Student: One glutamate on a helix of the target has a whole binder loop gathered around it. The target is lipoprotein signal peptidase from Gammaproteobacteria: MCISPKVHNDEVEAVVKLWIDKVIIGLNFCPFAKKEIQRNTVRYAIYASTHVNDALSQFIEELAILDQQQDIQTTLLVFSNGFSDFEEYLDMLGLANSLMEQGGYGGIYQVASFHPDYCFDGEAQNDPANYTNRSPYPILHILRESSIEDALKRYPEPESIPKNNIAKARKLGSSFLKALLK

The starting nanobody, numbered sequentially along its chain, is: QVQLVESGGGLVQAGGSLRLSCAVSGRRFNVRDFGWFRQAPGKEREFVATIGSSGTYTLYADSVKGRFTISRDTAKNMVFLQMNSLKIEDTALYYCAVAENGPFLIRRFAYAFSYWGQGTQVTVSS

Co-folded model of the target and the binder:
């Protein structure tokens, strides 16, 4: 059975969009996400490489795209084949952040992390709270600092968003959240 | 597992200087962001400064900008806070902290930080 690369990327993108709809928007884990999806300002960049240096090169290219195209509000850099090991993903994330800072982008962009096996520092692997950041694929979510600041101005208690998400995930439980990702 | 141990606090007269140190143990020092927070008696914990993993990006609270400098030394696994022109209102317990593994990152909020030291007391007298 031969599946073309274009069809595979379309399938990956569809899975990511469904996750955003069911979990991120559906459970209100990011109260601002629905607006950006409706405005079609989210760029989905599907990347199949498994090598760290290639991933970092693609990350830098995605930053350049954001610099050039102001109609893109945010980018989801999705790794369709690589970085399934969470520790390897965290190493890559750390290097990406360092390159971003060294490139003069500190304070301009930031990266939110999503991973199938996401685990908050110091939490148990089975804590339902981890599902606020568990995605169907490893993702570097590249955000504009200015967009975050604008969104936070409209939200009276922005520091409560992570607390509310954690509380909601723990109330719903791991079995429900895992099933929802399917 | 990350451990942070602050040192360098003490009693100092207004207008003086102190340098706080934070010894960091555990994995991934080179790729983590760090911050300093402080808590005065009867007040909530307050953001002071943050430094990025490369050491080239820093952010300061308005109340300390121009007086305090955050830095890091990757070879020594150390984070520093140089505090100059100290004021009585800088009196607080100062905490070193390491940033969370990358979800929504508002580095000005204590929520963004996952491991904390025990704190070192800075007392500024007139």
């Amino acid at each position: 059975m031969c599946i073309s690369p274009k069809v595979h990327n379309d399938e990956v993108e569809a899975v990511v969009k469904l996750w955003i709809d069911k979990v991120i928007i559906g459970l209100n884990f990011c109260p601002f996400a629905k607006k950006e999806i409706q405005r079609n300002t989210v760029r989905y960049a599907i990347y199949a490489s498994t090598h760290v240096n290639d991933a970092l090169s693609q990350f830098i290219e995605e930053l350049a795209i954001l610099d050039q195209q102001q109609d893109i509000q945010t980018t989801l850099l999705v790794f369709s084949n690589g970085f399934s090991d969470f520790e390897e993903y965290l190493d890559m994330l750390g290097l990406a952040n360092s390159l971003m800072e060294q490139g003069g982008y500190g304070g301009i962009y930031q990266v939110a992390s999503f991973h199938p096996d996401y685990c908050f520092d110091g939490e148990a692997q089975n804590d339902p709270a981890n599902y606020t950041n568990r995605s169907p694929y490893p993702i570097l979510h590249i955000l504009r600092e200015s967009s975050i600041e604008d969104a936070l101005k409209r939200y009276p208690e922005p520091e409560s968003i992570p607390k509310n998400n954690i509380a909601k995930a723990r109330k719903l439980g791991s079995s429900f959240l895992k099933a929802l990702l399917k | 597992q990350v451990q942070l141990v602050e040192s360098g606090g003490g009693l100092v007269q207004a207008g003086g200087s102190l340098r706080l140190s934070c010894a960091v143990s555990g994995r991934r020092f080179n790729v983590r962001d760090f911050g300093w927070f402080r808590q005065a008696p009867g007040k909530e914990r307050e953001f002071v400064a943050t430094i990025g993993s490369s050491g080239t990006y820093t952010l300061y609270a308005d109340s300390v900008k121009g007086r305090f400098t955050i830095s890091r030394d990757t070879a020594k696994n150390m984070v520093f806070l140089q505090m100059n022109s100290l004021k009585i209102e800088d009196t607080a317990l100062y905490y070193c902290a390491v940033a969370e593994n990358g979800p929504f990152l508002i580095r000005r909020f204590a929520y963004a930080f996952s491991y904390w030291g025990q704190g070192t007391q800075v007392t500024v007298s007139s």

Tutor: That glutamate is the target's E101, beside CDR2. CDR1 brings arginines to the target's E87, D91 and D121, while CDR3 runs past a strand and reaches I148, L152 and P162. Structures and outcomes here are all computed, so experiments might disagree.

Student: For the first round, describe the change in predicted affinity from D33E/G102Y/F104Y/F109S.

Tutor: Predicted affinity falls. In CDR3, Y102 trades a backbone hydrogen bond with the target's S113 for packing on P162, Y104 adds contact with F32, and S109 loses E159. In CDR1, E33 no longer sits near the like-charged E101. No single edit can be blamed.

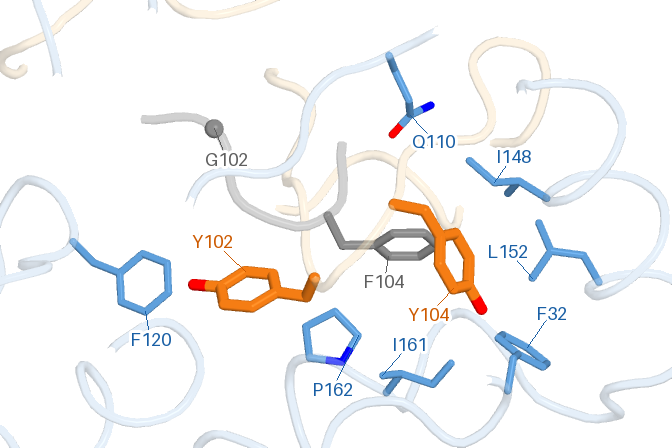
F104Y and G102Y near target F32, I148 and P162, with old side chains gray, new ones orange and target residues blue. The close-ups each come from a single predicted structure, whose polar contacts are dashed; only those that persist from model to model count as bonds in the text.

Student: True or false: compared with the parent sequence, still the starting one, P103G changes binding very little.

Tutor: False; predicted binding deteriorates. This CDR3 proline only grazes the target around A112, as does glycine. Proline may matter because it stiffens the loop.

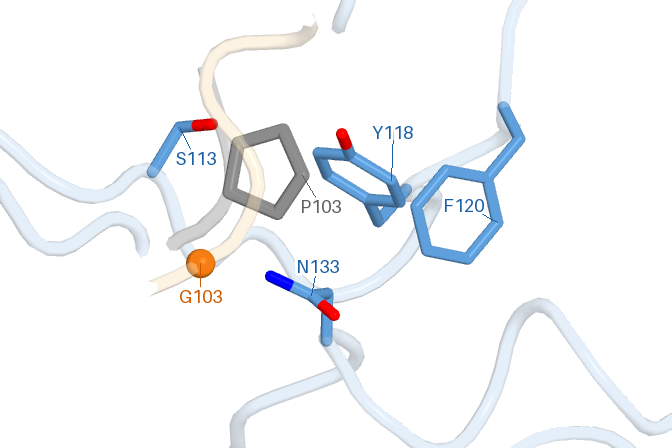
P103G beside target S113, F120 and N133.

Student: True or false: I106L would boost affinity.

Tutor: False; predicted affinity stays level, so the edit is not kept. Leucine extends this CDR3 contact from the target's L152 to I148 and E149, while CDR1 loses some contacts and gains others.

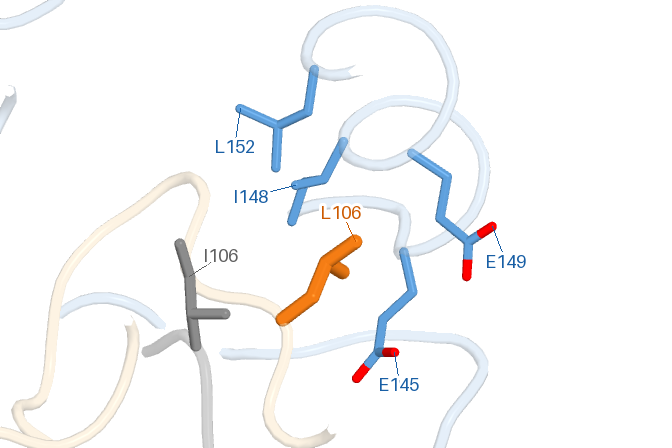
I106L beside target I148, E149 and L152.

Student: For P103T, which way does binding move?

Tutor: Probably downward, in the model. Threonine only brushes the target's A112, and the binder's R28 loses its salt bridge to D91. Again, proline may be shaping the loop.

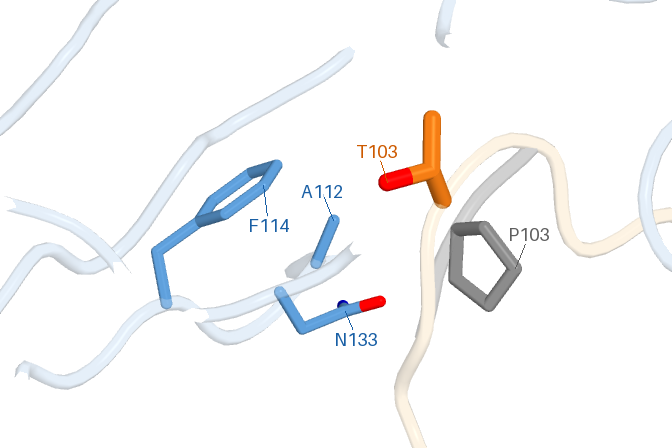
P103T near target A112, F114 and N133, with the old binder laid onto the new pose.

Student: Would S54H be a stronger or weaker candidate?

Tutor: Much weaker, the prediction suggests. In CDR2, serine packs on the target's S98 and hydrogen-bonds to E101 through both backbone and side chain. Histidine keeps the backbone bond and reaches Q102, but loses the side-chain bond and S98. Its ring may fit this helix poorly.

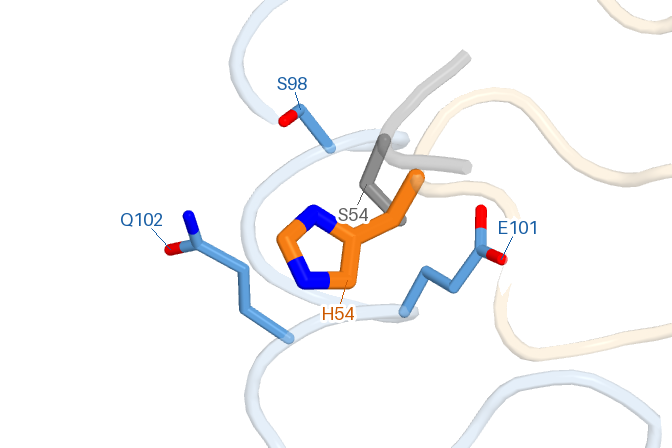
S54H beside target S98, E101 and Q102.

Student: What does S53R/S54L/P103L/F109W do to predicted affinity?

Tutor: It falls sharply. R53 loses a hydrogen bond to the target's S98, L54 loses one to E101, and the binder's R27 lets go of E87. L103 hardly touches the target, while W109 adds packing on L152 and P158. These effects cannot be separated.

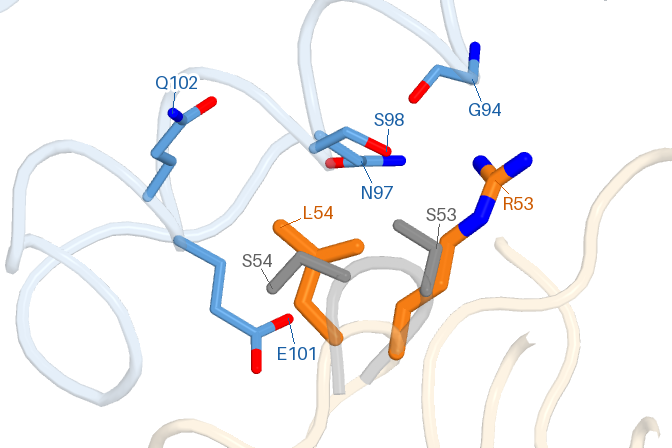
S54L and S53R beside target G94, S98 and E101.

Student: True or false: R28Q/S54Y/Y57I/Y115K changes binding very little.

Tutor: False; predicted binding deteriorates greatly, and no reliable pose emerges. In the parent, R28 pairs with the target's E87 and D91, S54 and Y57 meet E101, and Y115 rests on D121. Disturbing all three loops together may be too much.

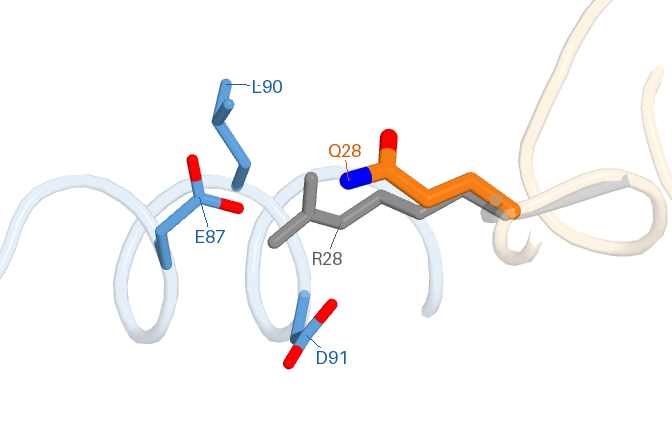
R28Q near target E87, L90 and D91, with the variant laid onto the earlier design's pose.

Student: True or false: V31T/N101R/G102S/Y111G would boost affinity.

Tutor: True, predicted affinity goes up, and this becomes the parent sequence. R101 turns a hydrogen bond with the target's D121 into a salt bridge and bonds to the backbone of C119. S102 hydrogen-bonds to S113 and N133. T31 still packs on G94, while G111 gives up P162. The new polar contacts plausibly help, though no edit is isolated.

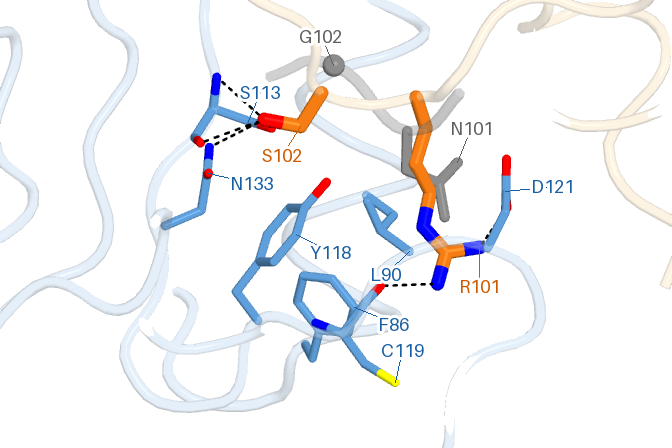
N101R and G102S among target S113, C119, D121 and N133.

Student: Which direction does binding take with T56G?

Tutor: Downward, as modelled. The CDR2 threonine hydrogen-bonds to the backbone of the target's E101, whereas glycine only skims G106 and G107. The pose shifts, suggesting that threonine helps hold the loop in place.

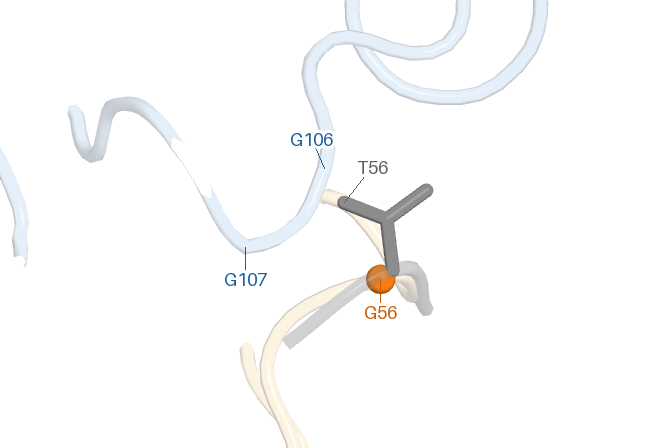
T56G near target G106 and G107, with the old binder laid onto the new pose.

Student: Is R28N a stronger or weaker candidate?

Tutor: Weaker, by the prediction. Arginine forms salt bridges with the target's E87 and D91, while the shorter, neutral asparagine scarcely reaches D91. Losing that charge pairing is the likely cost.

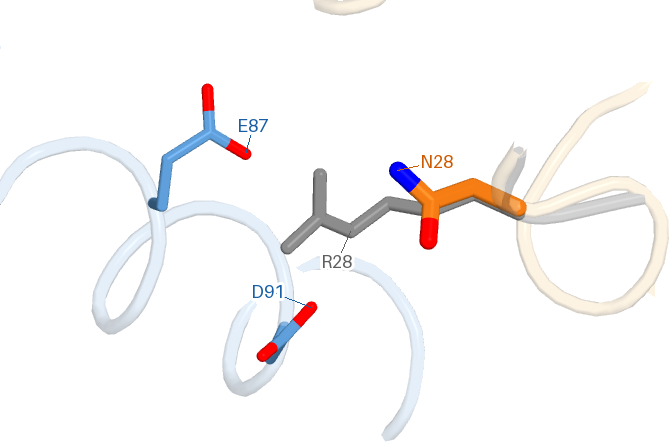
R28N opposite target E87 and D91.

Student: Describe the change in predicted affinity from S53Y.

Tutor: It falls. Tyrosine keeps the backbone bond to the target's E101, but exchanges serine's hydrogen bond to S98 for bonding and packing with N97. The ring may be too bulky here.

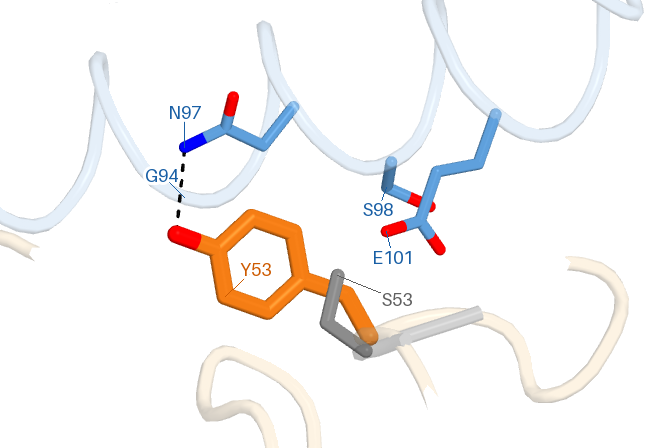
S53Y beside target N97, S98 and E101.

Student: True or false: T31I/T56D/F109S changes binding very little.

Tutor: False; predicted binding drops steeply, with no dependable pose to inspect. The replaced residues contact the target's G94, E101 and E159, respectively. Aspartate might be repelled by E101, but the other edits could matter as much.

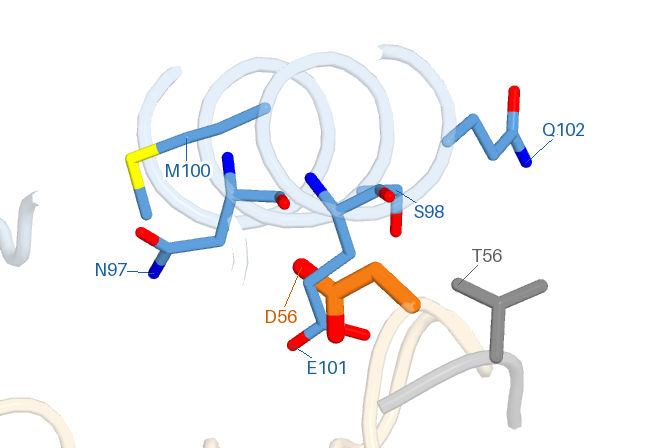
T56D near target S98, E101 and Q102, with the variant laid onto the earlier design's pose.

Student: True or false: R28Y/S54Y/F104I would boost affinity.

Tutor: False; predicted affinity stays level, and the parent stands. Y28 loses the salt bridges, and Y54 loses the target's S98 and a hydrogen bond to E101. However, I104 packs on L143 and I148, which phenylalanine does not in this parent, and the binder's G55 and T56 gain bonds to E101. Gains may offset losses.

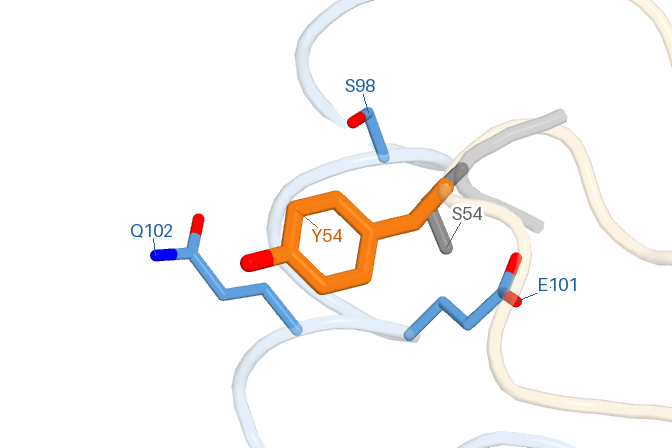
S54Y beside target S98, E101 and Q102.

Student: For S54I, indicate the direction of any change.

Tutor: Upward: predicted binding improves, giving a new parent sequence. Isoleucine loses serine's side-chain bond to the target's E101 but still packs on S98, E101 and Q102. Meanwhile, the binder's S53, G55 and T56 gain hydrogen bonds to E101. The branched side chain may settle the loop around that glutamate.

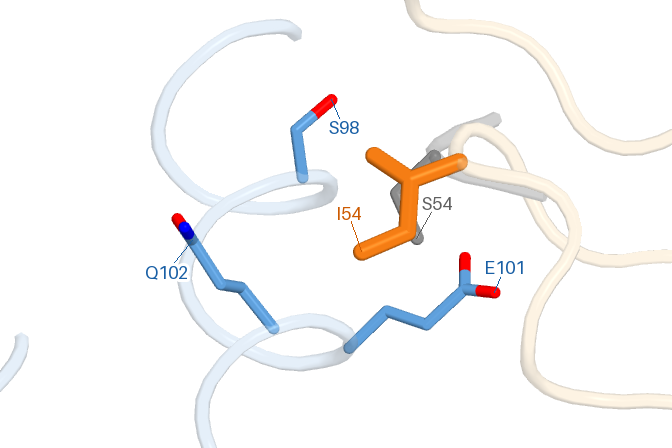
S54I beside target S98, E101 and Q102.

Student: Would S53P/A99R/I106L be stronger or weaker?

Tutor: Stronger, the model suggests, and all three edits carry forward. In CDR3, R99 hydrogen-bonds to the target's Q110, where alanine has no lasting contact, and L106 adds packing on E145. P53 gives up serine's hydrogen bonds but may stiffen CDR2. I106L alone is neutral in an earlier parent, which hints that the other edits contribute.

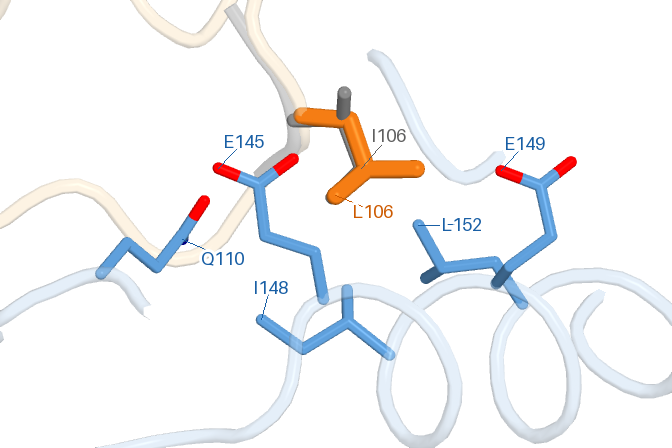
I106L beside target E145, I148, E149 and L152.

Student: How does predicted affinity respond to I54T?

Tutor: It falls. Threonine restores a side-chain hydrogen bond to the target's E101, yet stops packing on it, and the binder's T56 loses its bonds there. How the whole loop sits seems to outweigh one bond.

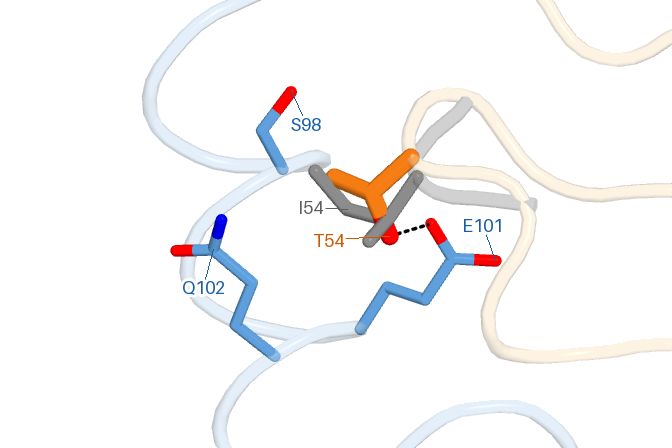
I54T beside target S98, E101 and Q102.

Student: True or false: T56H/R99A/G111T changes binding very little.

Tutor: False; predicted binding deteriorates greatly, and the pose shifts. H56 packs on the target's E101 without threonine's hydrogen bonds, A99 loses Q110, and T111 still bonds to E159. The lost polar contacts may share the blame.

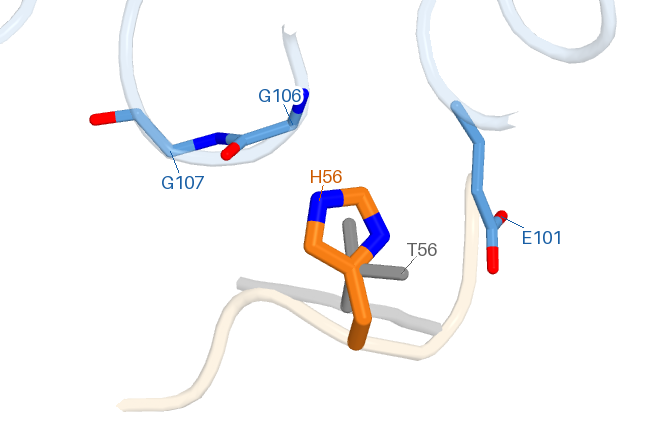
T56H near target E101, G106 and G107, with the old binder laid onto the new pose.

Student: Which design comes out best overall?

Tutor: The one carrying V31T/S53P/S54I/A99R/N101R/G102S/I106L/Y111G, which has a confident modelled interface and is predicted to bind far better than the start: QVQLVESGGGLVQAGGSLRLSCAVSGRRFNTRDFGWFRQAPGKEREFVATIGPIGTYTLYADSVKGRFTISRDTAKNMVFLQMNSLKIEDTALYYCAVRERSPFLLRRFAGAFSYWGQGTQVTVSS

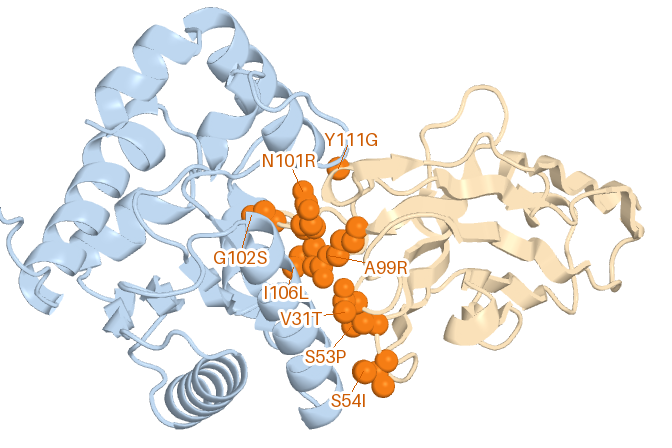
The whole final complex, with the target pale blue, the binder pale orange and side chains that differ from the start as orange spheres.

Student: So what does this target want from a binder?

Tutor: The predictions favor a CDR2 that wraps the target's E101 in hydrogen bonds, mostly from its backbone, with isoleucine at binder position 54, threonine at 56 and Y57 packed alongside.

They also favor positive charge facing the acidic surface. The binder's R27 and R28 meet the target's E87 and D91, R32 and R101 meet D121, and R107 and R108 meet E145 and E149, though only R28 is tested alone.

Along the target's strand, the favored design uses R99 to bond with Q110, a small polar S102 to bond with S113 and nearby N133, and proline at 103. Beyond it, the binder's hydrophobic F104, L105, L106 and F109 cover the target's F32, I148, L152 and P158.

The predictions discourage tyrosine at binder position 53, histidine or threonine at 54, glycine at 56, asparagine at 28, and glycine or probably threonine at 103. An added contact seems worthwhile only if the surrounding loop keeps its own.